# A nanobody against a Salarchaeum blue copper domain

A tryptophan sits in a loop of this target, flanked by glutamates, so that a large aromatic ring lies right beside a run of negative charge. It belongs to a blue (type 1) copper domain-containing protein from Salarchaeum, and the binder was a 124-residue nanobody.

Target sequence: MDRRQFLRTAGVGSVAALAGCAGGTNVTVTSLPPETVLVKVAPDGGYKFSPDTLTIEAGTTVIWKWFDGGHNVVPDGIPAESDWKGHEEWEGPGFEHQHTFTVPGDYHYICVPHENLGMVGDITVVEE

Starting nanobody: QVKLEESGGGSVQTGGSLRLTCAASGRTISDYYMGWFRQAPGKEREFVSGIGRSGTTSGYADSVKGRFTISRDNAKNTVDLQMNSLKPEDTAIYYCAAMRIRYRGNGHDYEEYWGQGTQVTVSS

The predicted pose of the binder on its target:
């Protein structure tokens, strides 16, 4: 389910993970790295993470990609054993933060400036 | 409380340069993430650039990358935005902002301070 919610790239110049060189223009990238899920930060300038709710298996890497600036990704209720720090700084479009989730449990995170506007996310990590 | 005051705005022709300065008072900005935002007529306020507490990390909106440079001087309690190769679409009111997160028990406090803005006008 989670992998099928990834933005998939077909045909031309889209953002996609390929091993090696950045800047591969017109490369058709129809696949994502194994066990990887994309979360968009502020798509269309909205105060939201998209998707804002995920269930993933332990070992899954989540990539947050910024589509607008002035947002962050801050853990706010995560398993005690998790080493996830999030990313507190304000970033601009195109920035990416990633974390590979290995500790099962429930993870709540927020965009601190916009928490009261509902810019929050939840990840459930299940055993593989 | 942090008080922020922007200066350095004004009118320039396309291709010109301006340097904005945000002077902070009331508290040192060394613990704050600092940023510049702008609002053009009829548009929502948008992110321009941000800079981390140490000054070694910085981010930019795509529309200004390569033309604008943010810097901070914690000793002078200032943040600057050097704006080069200005275009008419850079016309806006520019705001300095400071942000800090303080964690408490099972919650957090978010501190956010804004300047009153300085007008930048770029004529063709």
């Amino acid at each position: 389910m989670d992998r099928r919610q990834f933005l998939r790239t077909a045909g031309v110049g889209s953002v996609a993970a390929l091993a090696g060189c950045a800047g591969g223009t017109n490369v058709t990238v129809t696949s994502l790295p194994p066990e990887t899920v994309l979360v968009k930060v502020a798509p269309d300038g909205g105060y939201k993470f998209s998707p804002d709710t995920l269930t993933i298996e332990a070992g899954t890497t989540v990539i947050w990609k910024w589509f607008d600036g002035g947002h962050n990704v801050v853990p706010d209720g995560i398993p005690a054993e998790s080493d996830w720090k999030g990313h507190e700084e304000w970033e601009g479009p195109g920035f990416e933060h990633q974390h590979t989730f290995t500790v099962p449990g429930d993870y709540h995170y927020i965009c601190v400036p916009h928490e009261n506007l509902g810019m929050v996310g939840d990840i459930t990590v299940v055993e593989e | 409380q942090v008080k922020l005051e922007e200066s350095g705005g004004g009118s320039v022709q396309t291709g010109g340069s301006l340097r904005l300065t945000c002077a902070a008072s009331g508290r040192t900005i060394s613990d704050y993430y600092m940023g510049w935002f702008r609002q053009a007529p009829g548009k929502e306020r948008e992110f321009v650039s941000g800079i981390g507490r140490s000054g070694t990390t910085s981010g930019y909106a795509d529309s200004v990358k390569g033309r604008f440079t943010i810097s901070r001087d914690n000793a002078k309690n200032t943040v600057d935005l050097q704006m080069n190769s200005l275009k008419p679409e850079d016309t806006a009111i520019y705001y300095c902002a400071a942000m800090r997160i303080r964690y408490r028990g099972n919650g957090h406090d978010y501190e956010e301070y804004w300047g009153q803005g300085t007008q930048v006008t770029v004529s063709s």

All structures here were computed, and every effect on binding is a prediction rather than a measurement. Numbering runs sequentially along each chain, without an antibody scheme.

At the start, the binder's F37, A97 and M99 packed against that tryptophan, W90. Each variant was built on the current lead, initially this design, and compared with it.

## G35->V + G59->H

G35->V + G59->H was a predicted setback. The binder's G35, in CDR1, had only grazed target W90, and G59, in CDR2, had brushed target E91. The variant could not be placed reliably. Glycine has no side chain, so either substitution may have added bulk where there was little room.

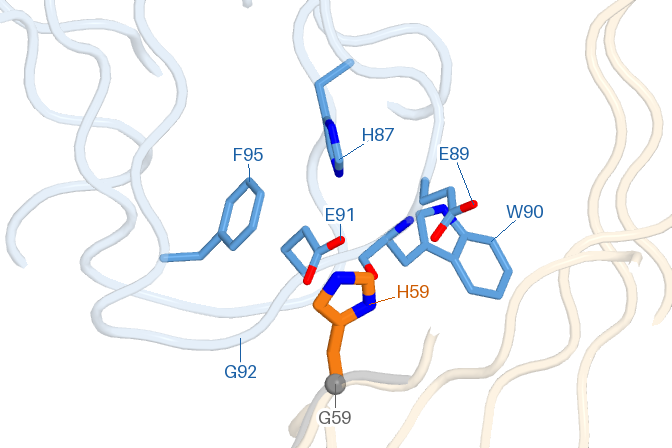
G59->H overlaid on the earlier pose near target E89, W90 and E91, with the old side chain gray, the new one orange and target residues blue. Throughout, dashed lines are the polar contacts of just the one model drawn; some don't hold up in repeat predictions, and the text doesn't count them.

## Y33->M + T57->L

Y33->M + T57->L left predicted affinity about level. In CDR1, methionine kept the tyrosine's packing on target E88 and E89 but lost its hydrogen bond to E88. In CDR2, leucine gave up threonine's hydrogen bond to E89 and only skimmed E91. A new salt bridge from binder R53 to E88 may have compensated. The lead stayed unchanged.

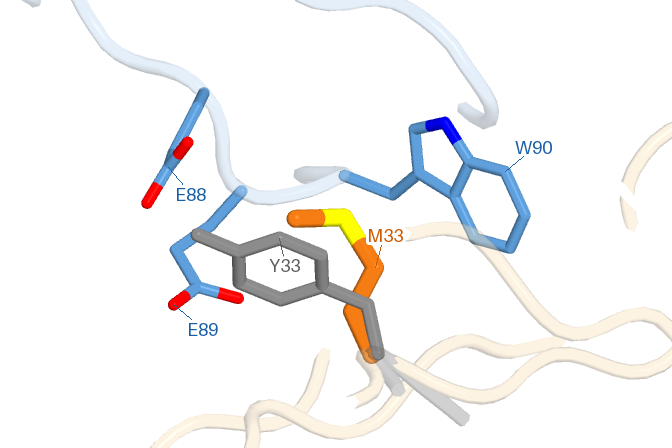
Y33->M beside target E88, E89 and W90.

## Y33->F + G35->V

With Y33->F + G35->V, the binder's affinity was expected to fall. Phenylalanine lacks the hydroxyl that bonded to target E88, and valine again added bulk near W90. No dependable pose emerged, and the two effects could not be separated.

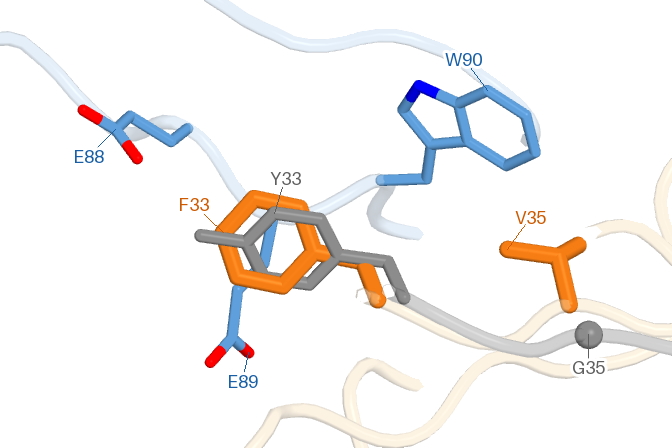
Y33->F + G35->V with target E88, E89 and W90.

## Y110->D

Y110->D was predicted to be detrimental to binding. This CDR3 tyrosine had rested on target V112 and P113, while the variant's placement was uncertain. A short, charged aspartate probably made a poor cover for those nonpolar side chains.

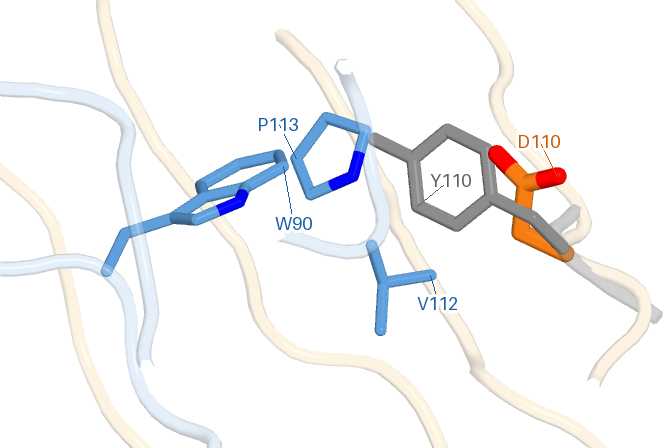
Y110->D overlaid on the earlier pose, with target W90, V112 and P113.

## Y103->L

Y103->L made the binder less sticky in the model. The CDR3 tyrosine had packed on target V74 and hydrogen-bonded to E88. Leucine offers a nonpolar surface but has less reach and no hydroxyl, which may explain why no clear binding arrangement was found.

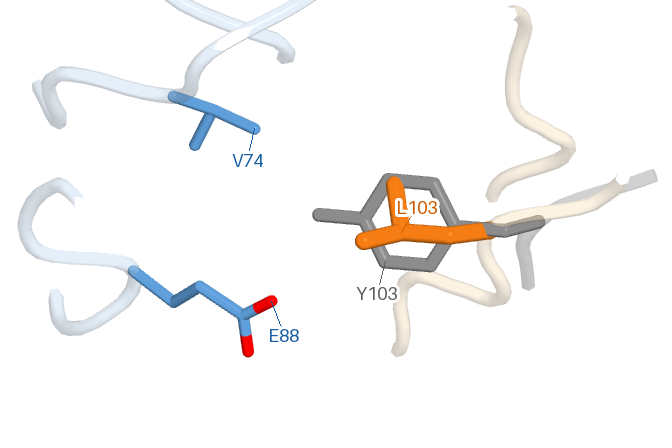
Y103->L overlaid on the earlier pose, with target V74 and E88.

## G59->I + M99->V

With G59->I + M99->V, the binder was predicted to hold the target less firmly, and its pose was unresolved. Isoleucine may have crowded the area by target E91, or valine may have been too short to replace CDR3's M99 against W90.

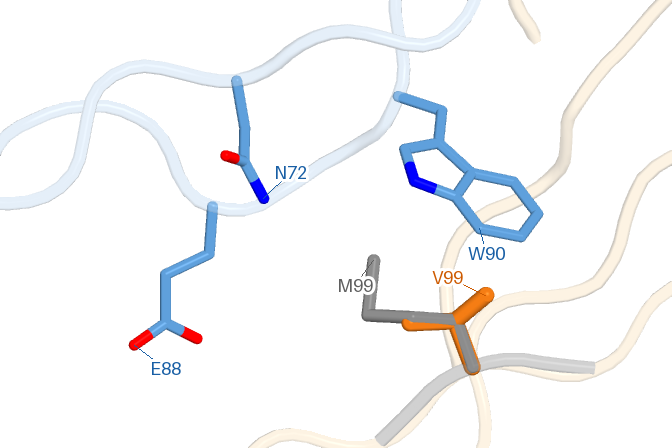
M99->V overlaid on the earlier pose, with target N72, E88 and W90.

## Y33->R

Y33->R was a computed setback. Arginine might seem a natural partner for target E88 and E89, where the tyrosine had packed, yet the model settled on no trustworthy complex. Opposite charge alone was apparently not enough at this position.

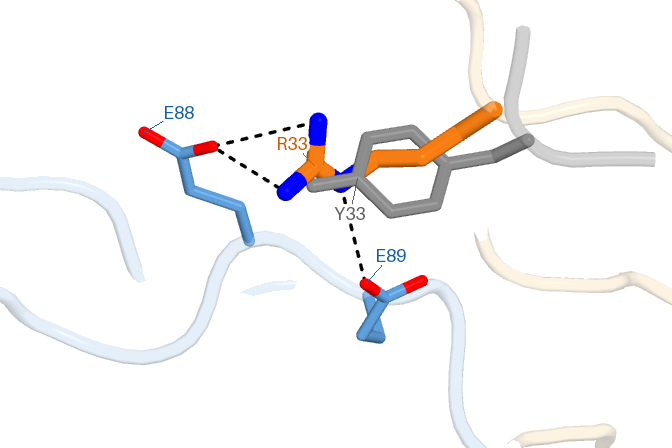
Y33->R beside target E88 and E89.

## G35->V

G35->V by itself brought a loss of predicted affinity, again without a reliable pose. Valine may have intruded on the space for target W90. This substitution could therefore have accounted for both earlier setbacks that included it, leaving the effects of G59->H and Y33->F open.

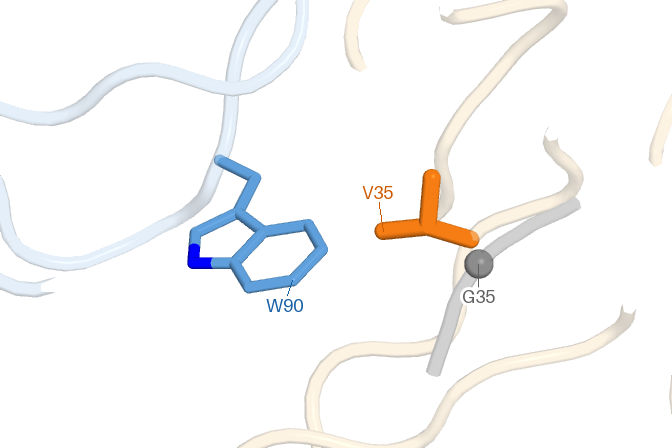
G35->V next to target W90.

## G59->F + I101->F

G59->F + I101->F was expected to lower affinity. One ring replaced the glycine near target E91, and the other replaced a CDR3 isoleucine that had packed on target V112. Either might have been too large, but the uncertain structure could not show which.

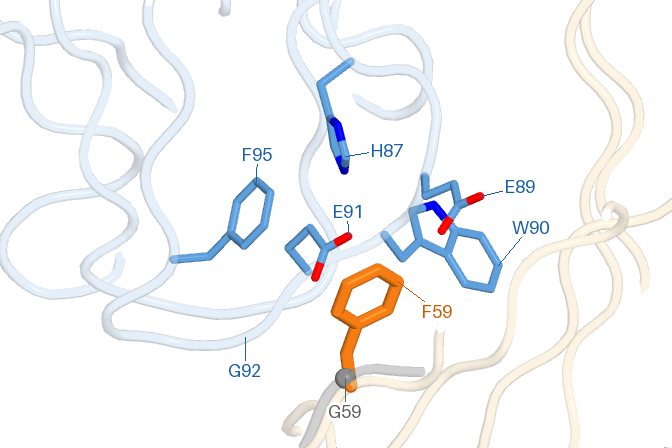
G59->F overlaid on the earlier pose, near target E89, W90, E91 and F95.

## M99->L

M99->L was predicted to be roughly neutral for binding. Leucine packed on target W90 as methionine had, consistent with their similar size and greasiness. Binder F47 also reached W90, and binder H108 met target D76, but these additions brought no clear benefit and methionine stayed.

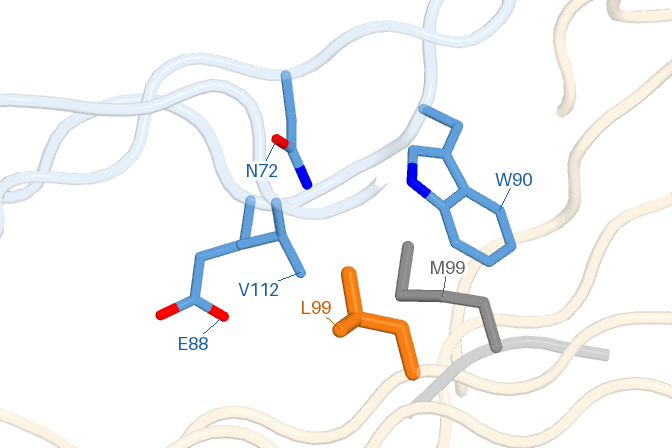
M99->L among target N72, E88, W90 and V112.

## H108->V

H108->V made the binder stickier in the model. This CDR3 histidine had only brushed target D76, I110, V112 and E115. Valine packed on V74 and D76, and its backbone hydrogen-bonded to D76. Nearby, binder N106 formed a backbone-to-backbone hydrogen bond with target G77.

The compact, branched side chain probably let the loop settle against this target strand, bringing the main chains close enough to pair. The variant became the current lead.

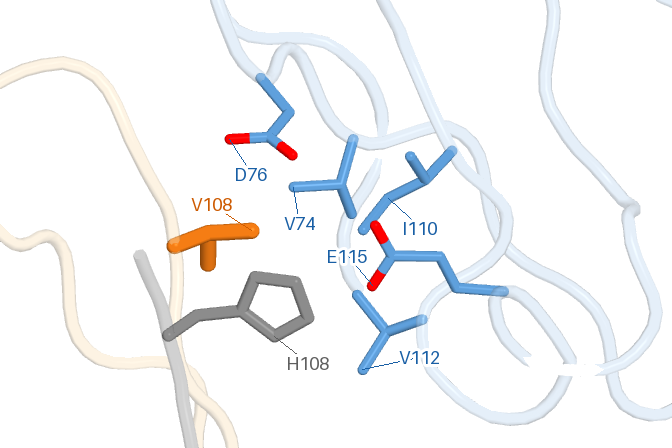
H108->V with target V74, D76, I110, V112 and E115.

## G59->Y + M99->R

With G59->Y + M99->R, the binder was predicted to hold on far less firmly, with no credible pose. In the current lead, M99 lay against target W90 and V112, where arginine would risk burying a charge. Tyrosine also added a large ring near target E91, so neither substitution could be singled out.

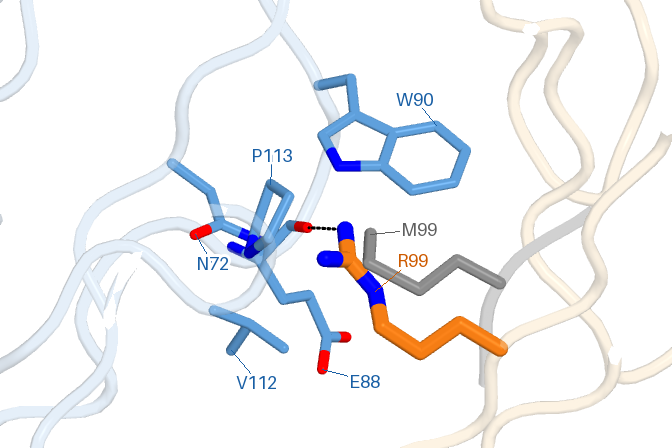
M99->R among target N72, E88, W90, V112 and P113.

## A97->E

A97->E was a predicted setback. The small alanine at the base of CDR3 had packed on target W90. Glutamate likely brought too much bulk and an unwelcome charge beside that ring, though the variant's position was too uncertain to confirm this.

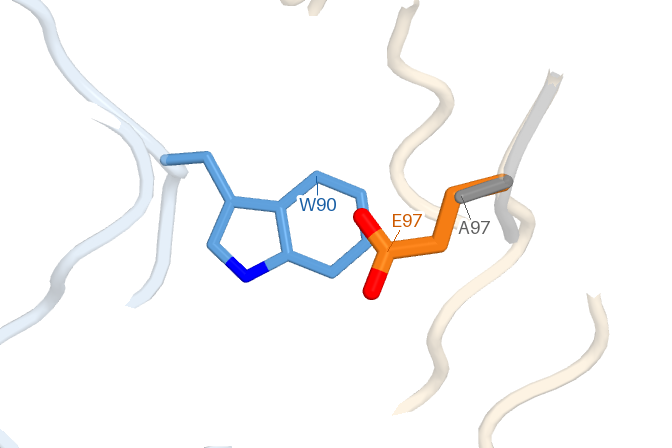
A97->E overlaid on the earlier pose, next to target W90.

## Y33->I + G107->R

Y33->I + G107->R produced a large gain in predicted affinity. Isoleucine lost the tyrosine's hydrogen bond to target E88 but kept the packing on E88 and E89 and extended it to W90. In CDR3, G107 had hardly met target D76, whereas arginine packed against it and formed a salt bridge.

The binder's other contacts shifted too. R53 formed a salt bridge with E88, as it had in the variant containing Y33->M, and Y103 left E88 to hydrogen-bond with the backbone of target P75. Better cover for W90 and charged partners for both acids plausibly contributed, but neither substitution was tested alone. Both were carried into the new lead.

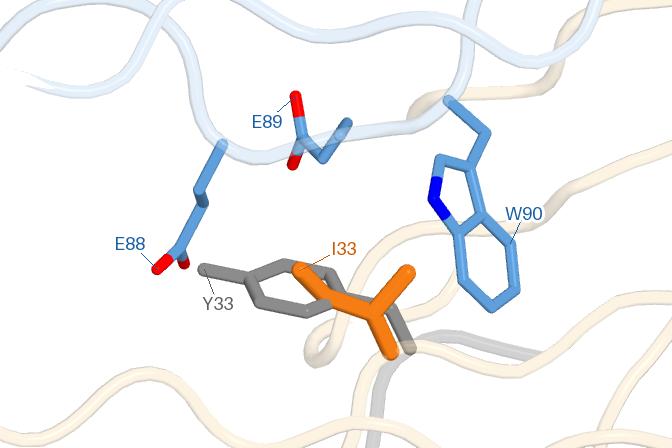
Y33->I beside target E88, E89 and W90.

## M99->Q

With M99->Q, affinity was expected to hold about steady. Glutamine kept methionine's packing on target W90 and V112 and added a hydrogen bond to N72. Binder R107 gained contacts with G77 and the D76 backbone, while binder E44 lost a hydrogen bond to target Y47. These changes may have offset one another, and the lead kept methionine.

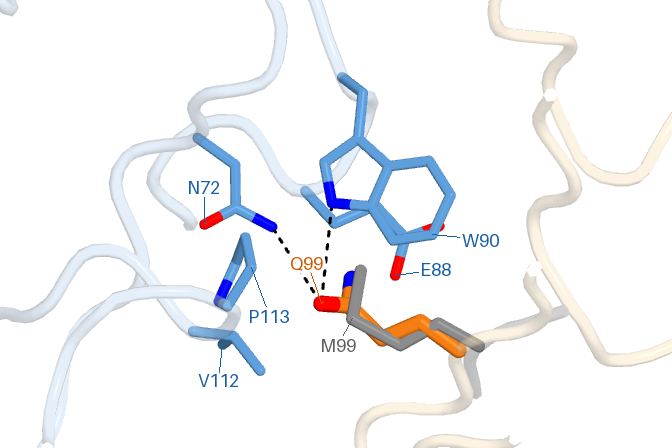
M99->Q among target N72, E88, W90, V112 and P113.

## E112->L

E112->L was predicted to be beneficial for binding. The binder's CDR3 glutamate had made no lasting target contact, but leucine packed on W90 and P113. Binder Y110 also gained packing on target I110 and a hydrogen bond to E115.

Leucine likely suited the nonpolar rings of tryptophan and proline, and removing a negative charge may have helped near such an acidic site. This variant became the current lead.

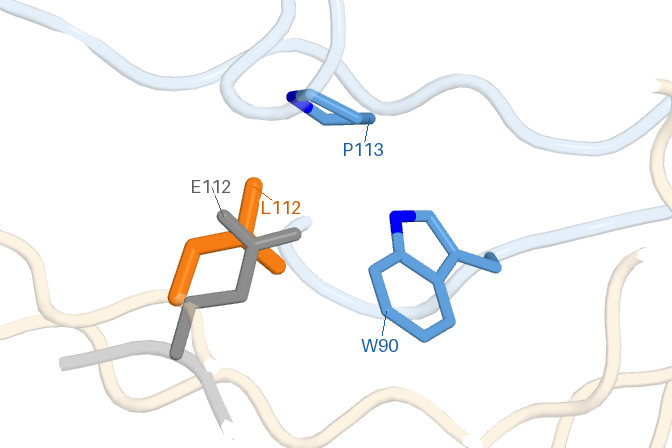
E112->L beside target W90 and P113.

## M99->F + V108->S

M99->F + V108->S made the binder far less sticky in the model. Phenylalanine still packed on target W90 and V112 and also reached E88. Serine hydrogen-bonded to the backbone of target P75 but lost valine's packing on V74 and D76 and the backbone bond to D76.

Binder T57, I101 and Y103 also lost their respective contacts with target E89, V112 and P75. The larger ring may have displaced its neighbors, or serine may have loosened the loop. Neither substitution was kept.

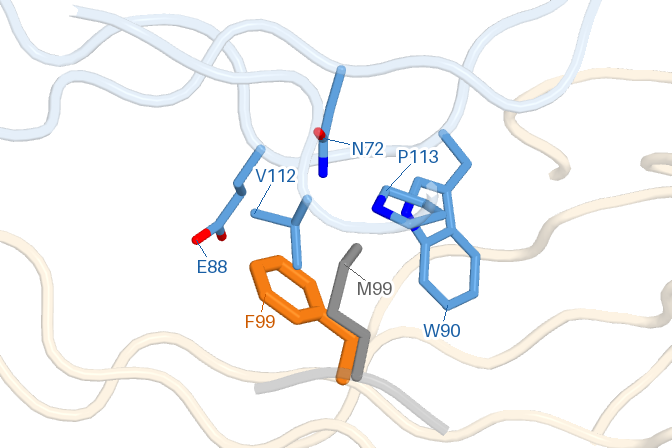
M99->F among target N72, E88, W90, V112 and P113.

## The resulting nanobody

The best design carried Y33->I + G107->R + H108->V + E112->L. Its predicted binding was far better than that of the starting nanobody, and its interface was modelled with confidence.

Final sequence: QVKLEESGGGSVQTGGSLRLTCAASGRTISDYIMGWFRQAPGKEREFVSGIGRSGTTSGYADSVKGRFTISRDNAKNTVDLQMNSLKPEDTAIYYCAAMRIRYRGNRVDYELYWGQGTQVTVSS

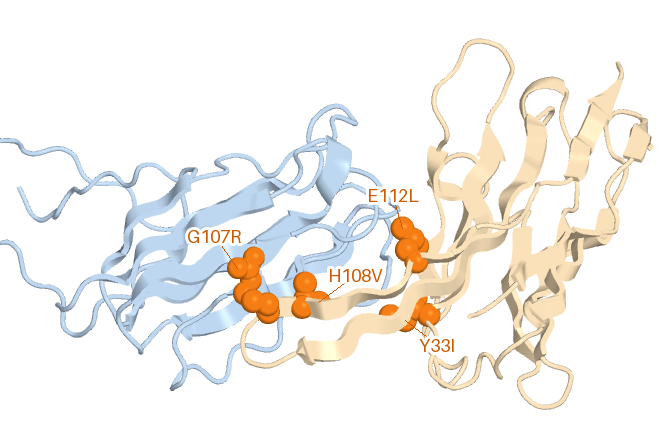
The final complex, with the target pale blue, the binder pale orange and side chains that differ from the start as orange spheres.

## What this target wants from a binder

The predictions favored a snug, largely nonpolar surround for target W90, supplied by binder I33, F37, F47, A97, M99 and L112. Position 99 accepted medium-sized, uncharged side chains, with leucine and glutamine each about matching methionine.

Along target V74 to I78, they favored a close-lying CDR3, with a compact valine at binder position 108 and backbone hydrogen bonds from V108 and N106. Tyrosines at binder positions 103 and 110 combined packing with hydrogen bonding. In the best design, arginines met the surrounding acids, binder R53 pairing with target E88 and R107 with D76.

The predictions argued against valine at binder position 35, arginine at 33, leucine at 103, and acidic residues at 97, 110 and 112. Glycine also looked the safer choice at 59: every larger residue there accompanied a predicted loss, although always alongside a second substitution.